The target is methylmalonyl-CoA mutase from bacteria, or possibly a single domain of it. Its site is built mostly of loops, where exposed hydrophobic side chains sit among polar groups, with acidic residues on the neighboring helices.

The target's sequence is: MSKPAIRVLLAKPGLDTHEGGVKLVAAALRDAGMEVIYAGVFQSSESIVATALEEDVDVVGLSFLSGAHLALTRDIVAGLEAAGLGDRAVICGGIIPDDDVPDLESLGVKGIYGPGTALERIVGDVRTLVAP

The starting design, a minibinder of 91 residues, is: DDDFDDEDDAEYYEYYLKMKEYFRALYERNGLDFEKPEEEVERFARESIRRIKRIYEKYDDEEDEELIRELMKLAQEMERQLERMIRRALQ

A model of the two together, with the target as the first chain:
Amino acid sequence: MSKPAIRVLLAKPGLDTHEGGVKLVAAALRDAGMEVIYAGVFQSSESIVATALEEDVDVVGLSFLSGAHLALTRDIVAGLEAAGLGDRAVICGGIIPDDDVPDLESLGVKGIYGPGTALERIVGDVRTLVAP
Amino acid sequence: DDDFDDEDDAEYYEYYLKMKEYFRALYERNGLDFEKPEEEVERFARESIRRIKRIYEKYDDEEDEELIRELMKLAQEMERQLERMIRRALQ
Repeated sequence: MSKPAIRVLLAKPGLDTHEGGVKLVAAALRDAGMEVIYAGVFQSSESIVATALEEDVDVVGLSFLSGAHLALTRDIVAGLEAAGLGDRAVICGGIIPDDDVPDLESLGVKGIYGPGTALERIVGDVRTLVAP
Repeated sequence: DDDFDDEDDAEYYEYYLKMKEYFRALYERNGLDFEKPEEEVERFARESIRRIKRIYEKYDDEEDEELIRELMKLAQEMERQLERMIRRALQ
């Protein structure tokens, strides 16, 4: 039997409207044979968790432009745990200060990608995170 | 809706609806009834989307660094304003 496609939820939480980077990531993941649900902008932690549960995603990818990334990510990780999805990988991308990387890692974020990260690296990392 | 007159307006109307749902989630998380401040929140959402649209209209390339900086600054301003609205409602 062929293995089911990796399912990735991508979202922009908070009030960040710049979608260029996350749309490039979505296209690269789709070109790699993954199923991508892009929830769009202005996503709350509640809406992201509900979508992740409804779509039974393997990976939740969060895209940030503004400085609310730590609080938003904390709420999302907590919501995923409460919904029984604590074993699903969370990755973050966008404009994330280097000083905040350890805090995101302590929340359990498995990949953190700044501007200029090669799309192929993100694709490869997602495959590794979901591998049996 | 009258504020959203052309083909690009369908996308900004989607933004407006999503922004209202985000505000509702934040109000409800704080134990606030979203129905009471609905007019103020809708006005804030409409003005915020108008400002976002005007920023995008100034640039030909959505990857322009100045565009990105303006959007970042606006997002931070909107977060601060929303926090003030919620704190006022909690008093």

Helix 1 of the binder lies across target L15 and F42 and reaches toward target E46. Helix 2 meets target T17 and F42, while helix 3 runs past target H18, L65 and L15. Every structure and outcome here comes from computer prediction, with nothing measured in the lab. Each trial changes the binder and is compared with the baseline, the best design up to that point.

How does K18->L with A75->N stack up against the starting design on predicted binding? Roughly level, so neither is kept. In helix 1, K18 lies against target F42 and hydrogen bonds to the backbone of target A39; leucine keeps only the ring contact. In helix 3, asparagine rests more fully on target L15 than alanine did. The hydrogen bond may be dispensable, or a gain may offset its loss.

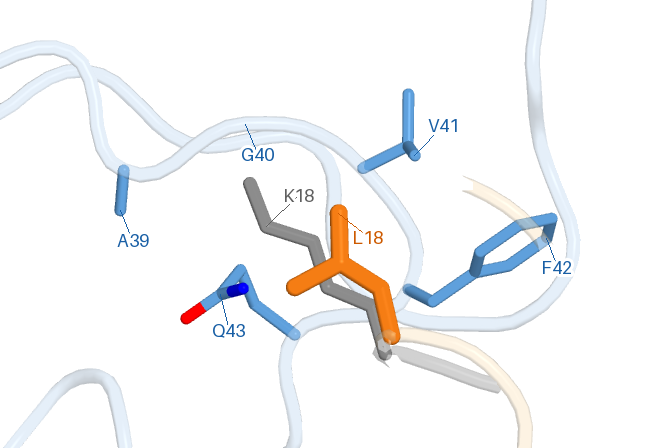
K18->L is shown near target A39 and F42, with the old side chain gray, the new one orange and target residues blue. The close-ups each come from a single predicted structure, whose polar contacts are dashed; the description keeps to bonds found in a majority of the models.

Would you say M19->F with I52->L pushes predicted affinity up or down? Neither, it seems, and the baseline stands. Phenylalanine in helix 1 covers target L15 and F42, as methionine did, and leucine in helix 2 takes over the contact with target T17. Elsewhere, binder L82 gains target L15 while binder Y15 loses target T17. These hydrophobic swaps appear to leave coverage much the same.

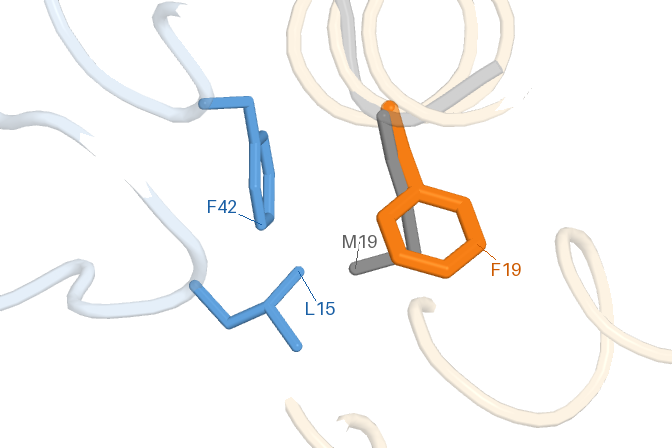
M19->F is shown beside target L15 and F42.

Is M19->L alone expected to bind worse than the baseline? No, better, and it becomes the new baseline. Leucine stays on target F42 but gives up target L15, so added contact cannot be the explanation. Perhaps leucine, which favors helices and is less flexible than methionine, settles more readily against the ring.

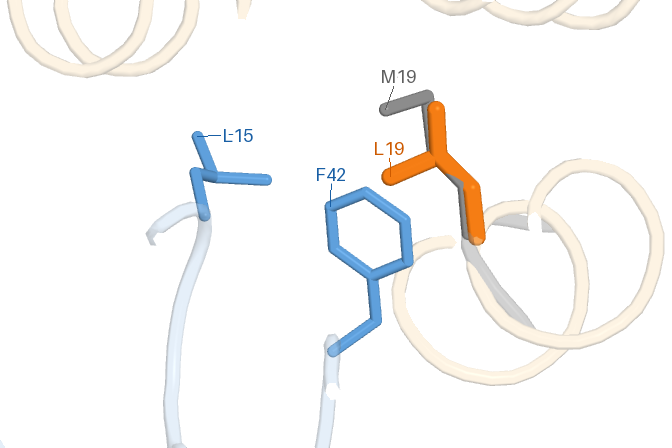
M19->L is shown with target L15 and F42.

How does R29->H compare on predicted binding? Far behind. From helix 1, arginine hydrogen bonds to target S45 and forms salt bridges with target E46 and D75. Histidine holds no lasting contact, the binder shifts, and binder Y15 leaves target T17. Being shorter and mostly uncharged, histidine probably cannot engage this acidic patch.

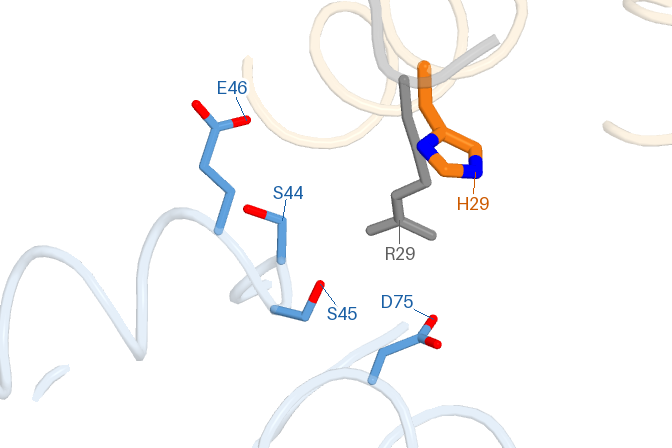
R29->H is shown near target S45, E46 and D75.

What is your guess for I49->V with E79->D: predicted affinity up or down? Sharply down. Both side chains shorten by a carbon. In helix 2, valine loses isoleucine's hold on target F42. In helix 3, glutamate only grazed target L15 and A68, and aspartate grazes just the former. The binder moves, separating its Y15 from target E19 and its R29 from target E46. Lost packing on the ring is a plausible cause, though neither change is tested alone.

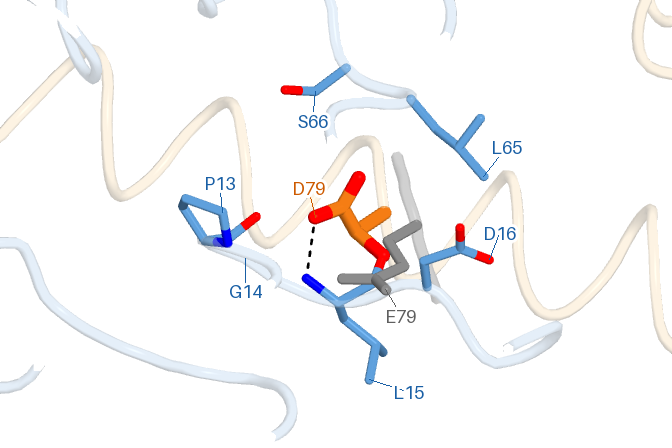
E79->D is shown near target L15 and D16, with the old binder laid onto the new pose.

Is E63->Q with A75->L predicted to be worse than the baseline? Yes, much worse. Loop residue E63 brushes target H18, G20 and G21, whereas glutamine brushes only the histidine. Leucine keeps alanine's contact with target L15 and adds target D16, and binder L71 picks up target L65. The contacts do not explain the drop, though a greasy side chain beside aspartate may be a poor match.

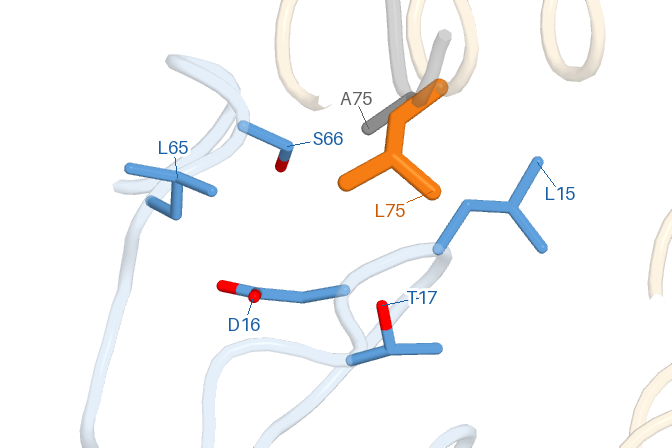
A75->L is shown beside target L15 and D16.

Where does L19->N with A25->G land on predicted binding? Far behind, with no reliable placement on the target. Asparagine puts a polar amide where leucine met target F42. A25 only skimmed target S44 and E46, but glycine tends to loosen a helix. Either change could undermine helix 1.

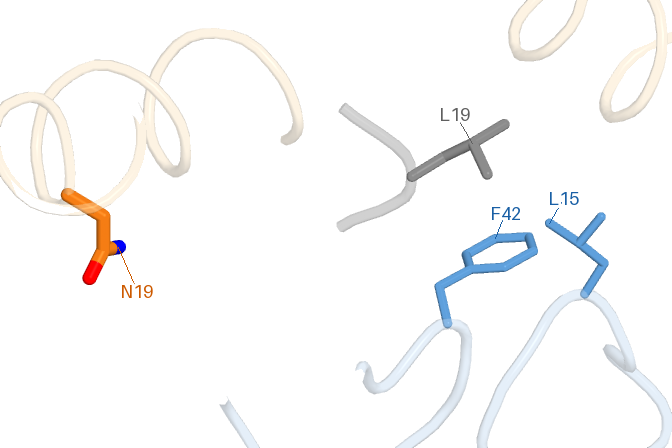
L19->N is shown near target L15 and F42, with the variant laid onto the earlier design's pose.

Does E62->P move predicted affinity up or down? In neither direction, apparently, so glutamate stays. This loop residue hydrogen bonds to target H18 through its backbone, and proline preserves that bond. The glutamate side chain therefore seems to matter little.

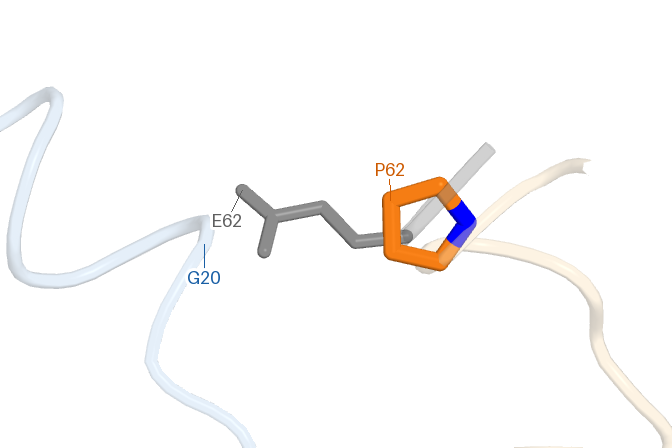
E62->P is shown near target G20.

Should we expect K18->G with I49->M to bind worse? Yes, by a wide margin. Methionine still rests on target F42, but glycine hardly reaches it and loses the hydrogen bond to target A39. Binder Y15 also loses its packing against target E19. Since leucine at binder position 18 was tolerated in the first trial, missing bulk or a loosened helix seems likelier than the missing bond, although methionine may share the blame.

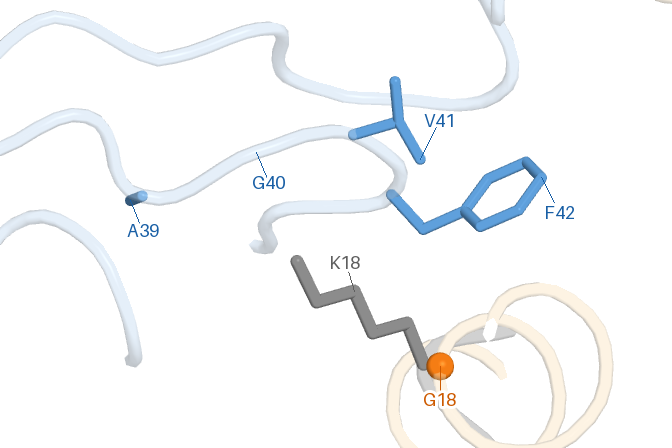
K18->G is shown beside target A39 and F42.

How does Y56->E with M72->R stack up on predicted binding? Ahead, and both changes enter the baseline. In helix 2, tyrosine's hydrogen bond to the backbone of target T17 disappears, and glutamate makes no persistent contact. In helix 3, methionine lay against target L65; arginine does too, while also hydrogen bonding to its backbone and reaching target S66. Binder Q76 gains a hydrogen bond to the backbone of target S66. Arginine's long stem and polar tip plausibly suit this loop, but the credit belongs to the pair.

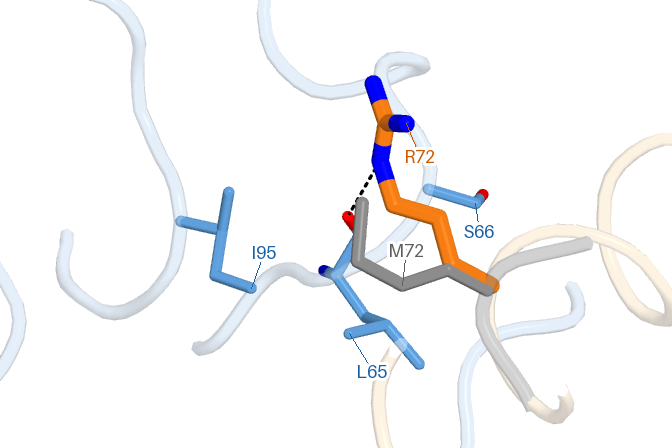
M72->R is shown with target L65, S66 and I95.

Which way would you expect A25->E with E62->S to push affinity? Down, the prediction says. Serine keeps the backbone bond to target H18. Glutamate at binder position 25 adds a hydrogen bond to target S44, but binder R29 loses its bond to target S45. The new acid may distract that arginine or repel target E46, so an added hydrogen bond need not be a net gain.

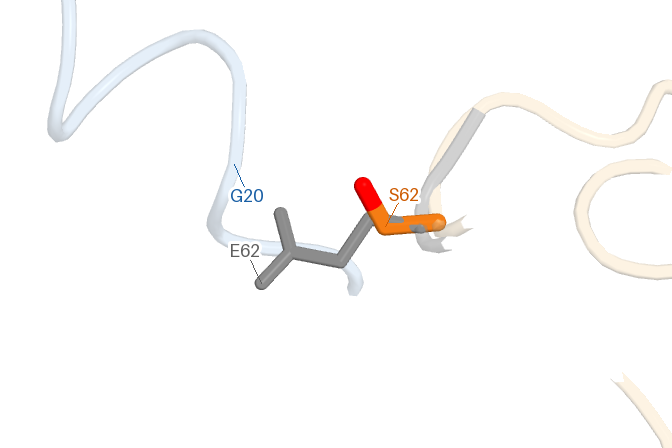
E62->S is shown near target G20.

Is L19->K with E62->T worse in predicted binding? Yes, far worse, and no dependable complex emerges. Lysine brings a charge to the place where leucine met target F42, while threonine alters the loop that bonds to target H18. That loop tolerated proline, which makes lysine the likelier culprit, without proving it.

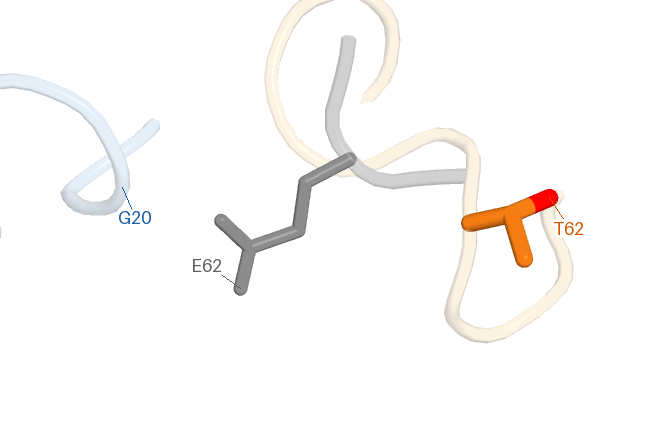
E62->T is shown near target G20, with the variant laid onto the earlier design's pose.

How does L19->Y with R72->S measure up on predicted binding? It falls far behind, and its position on the target is uncertain. Serine is probably too short to reproduce arginine's contacts with target L65 and S66. Tyrosine adds bulk and a hydroxyl near target F42. Phenylalanine was tolerated there earlier, so ring size alone is an unconvincing explanation; the hydroxyl, the lost arginine or both could be responsible.

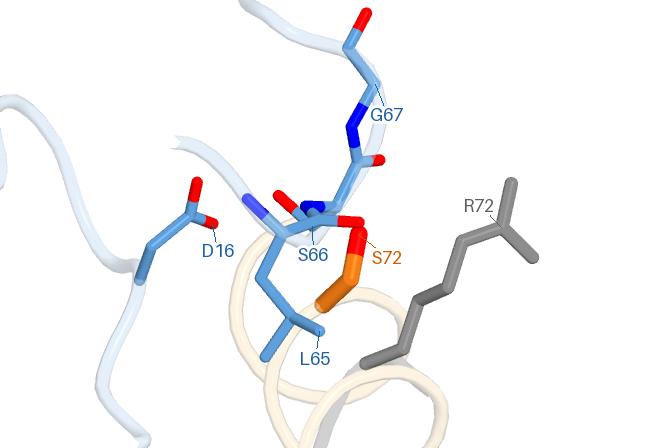
R72->S is shown near target L65 and S66, with the variant laid onto the earlier design's pose.

What do you think Y15->F does to predicted affinity? It drives it steeply down, leaving no trustworthy binding arrangement. This helix 1 tyrosine nestles against target T17, E19, V41 and F42, and hydrogen bonds to that glutamate. Phenylalanine lacks only the hydroxyl, which strongly suggests that the bond to target E19 helps fix the binder in place.

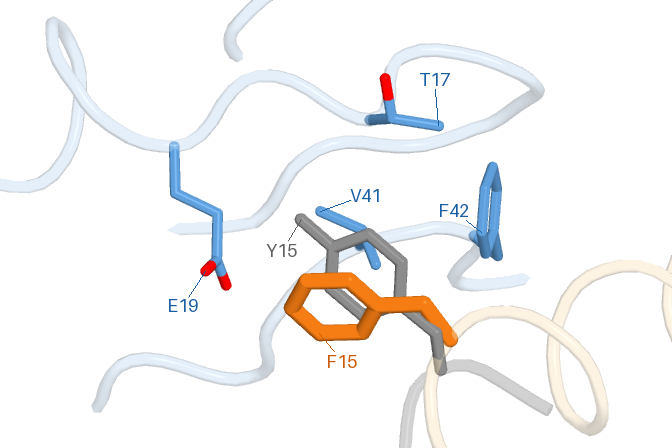
Y15->F is shown among target T17, E19, V41 and F42.

Is Y22->L predicted to bind worse than the baseline? Yes, much worse. From helix 1, tyrosine spreads over target G14, L15, F42, Q43 and S44, and leucine keeps all but the glutamine. Helix 3 is affected too: binder R72 trades target S66 for I95, and binder Q76 loses its hydrogen bond to target S66. The broad ring may set how the whole binder sits.

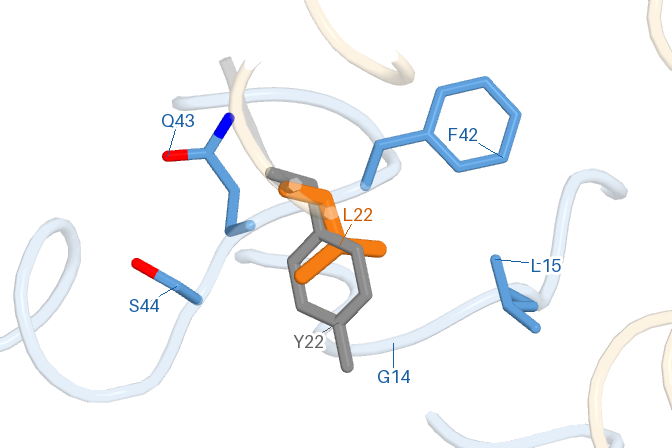
Y22->L is shown against target G14, L15, F42, Q43 and S44.

Where does A25->S with L82->F stand on predicted binding? Far behind, with no convincing docked structure. Both original residues lie at the fringe, A25 near target S44 and E46, and L82, in helix 3, near target L15. Such light contacts do not explain the result. Serine's weaker helix preference or phenylalanine's bulk might disturb the binder itself.

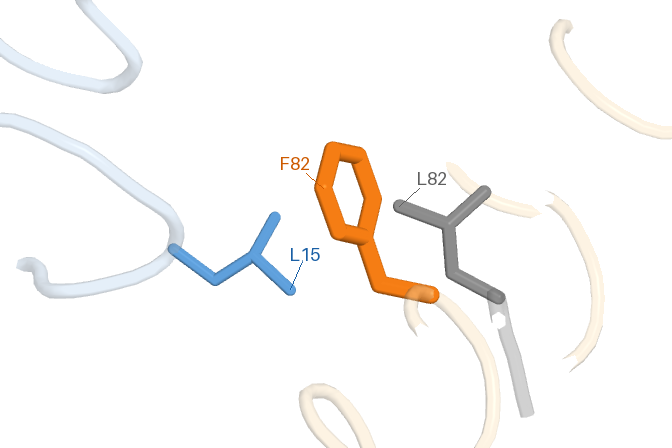
L82->F is shown near target L15, with the variant laid onto the earlier design's pose.

Would you expect R29->I with M78->F to raise or lower affinity? The prediction lowers it greatly and cannot place the binder with confidence. Isoleucine can supply neither arginine's hydrogen bond to target S45 nor its salt bridge with target E46. In helix 3, a rigid ring replaces the flexible methionine on target L15. The histidine trial suggests that losing arginine could be enough, leaving phenylalanine's effect unknown.

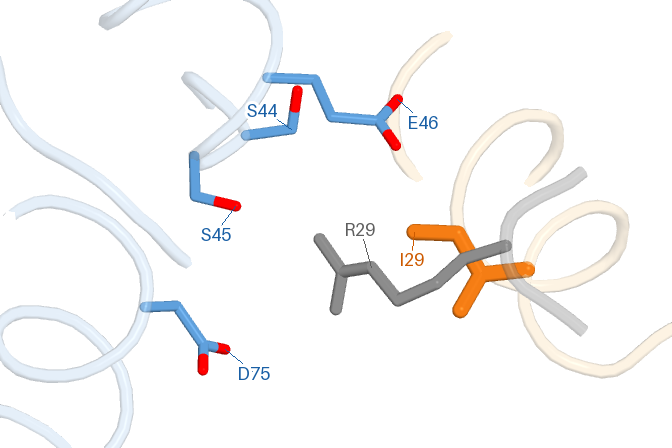
R29->I is shown near target S45, E46 and D75.

Is I68->A with R72->L expected to be worse at binding? Yes, far worse. In helix 3, isoleucine leaned on target H18, whereas alanine merely grazes target L65. Leucine touches target S66 but loses arginine's packing and hydrogen bond at target L65, and binder Q76 again loses its bond to target S66. The helix seems to loosen at both places, and their shares cannot be separated.

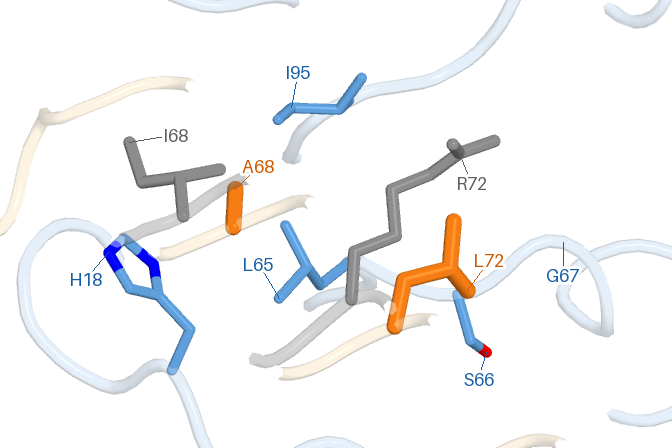
R72->L and I68->A are shown with target H18, L65 and S66.

The best design overall carries M19->L, Y56->E and M72->R. It is predicted to bind far better than the starting design, with a confidently modelled interface.

Its sequence is: DDDFDDEDDAEYYEYYLKLKEYFRALYERNGLDFEKPEEEVERFARESIRRIKRIEEKYDDEEDEELIRELRKLAQEMERQLERMIRRALQ

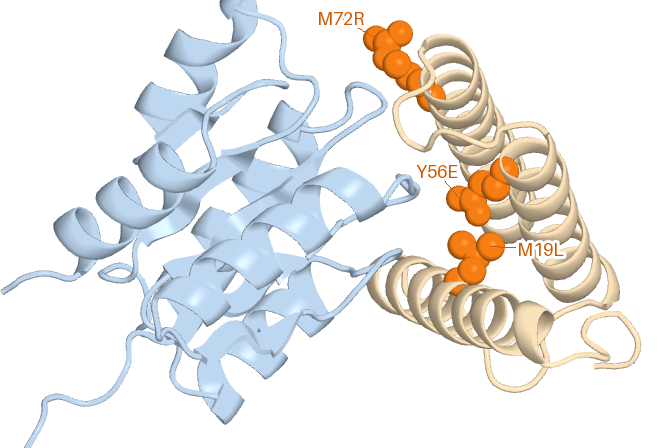
The final complex is shown with the target pale blue, the binder pale orange and the side chains that differ from the start as orange spheres.

So what does this target want from a binder? The predictions favor hydrophobic cover around target F42: leucine at binder position 19, the broad tyrosine ring at 22, and probably side chains with enough reach at 18 and 49. They favor precise polar partners around that patch, namely tyrosine at binder position 15 for target E19 and arginine at 29 for target S45 and E46. Along helix 3, the favored arrangement has binder I68 and L71 on target H18, binder A75 and M78 on target L15, and binder R72 and Q76 bonding to the backbone of target L65 and S66. Binder position 62 works through its backbone and appears more forgiving.

The clearest things to avoid, by prediction, are removing the hydroxyl at binder position 15, replacing the ring at 22 with leucine, and giving up the arginine at 29. Paired changes also warn, less directly, against polar groups at binder position 19, glycine in helix 1, any departure from alanine at 25, and shorter side chains at 49, 68 or 72.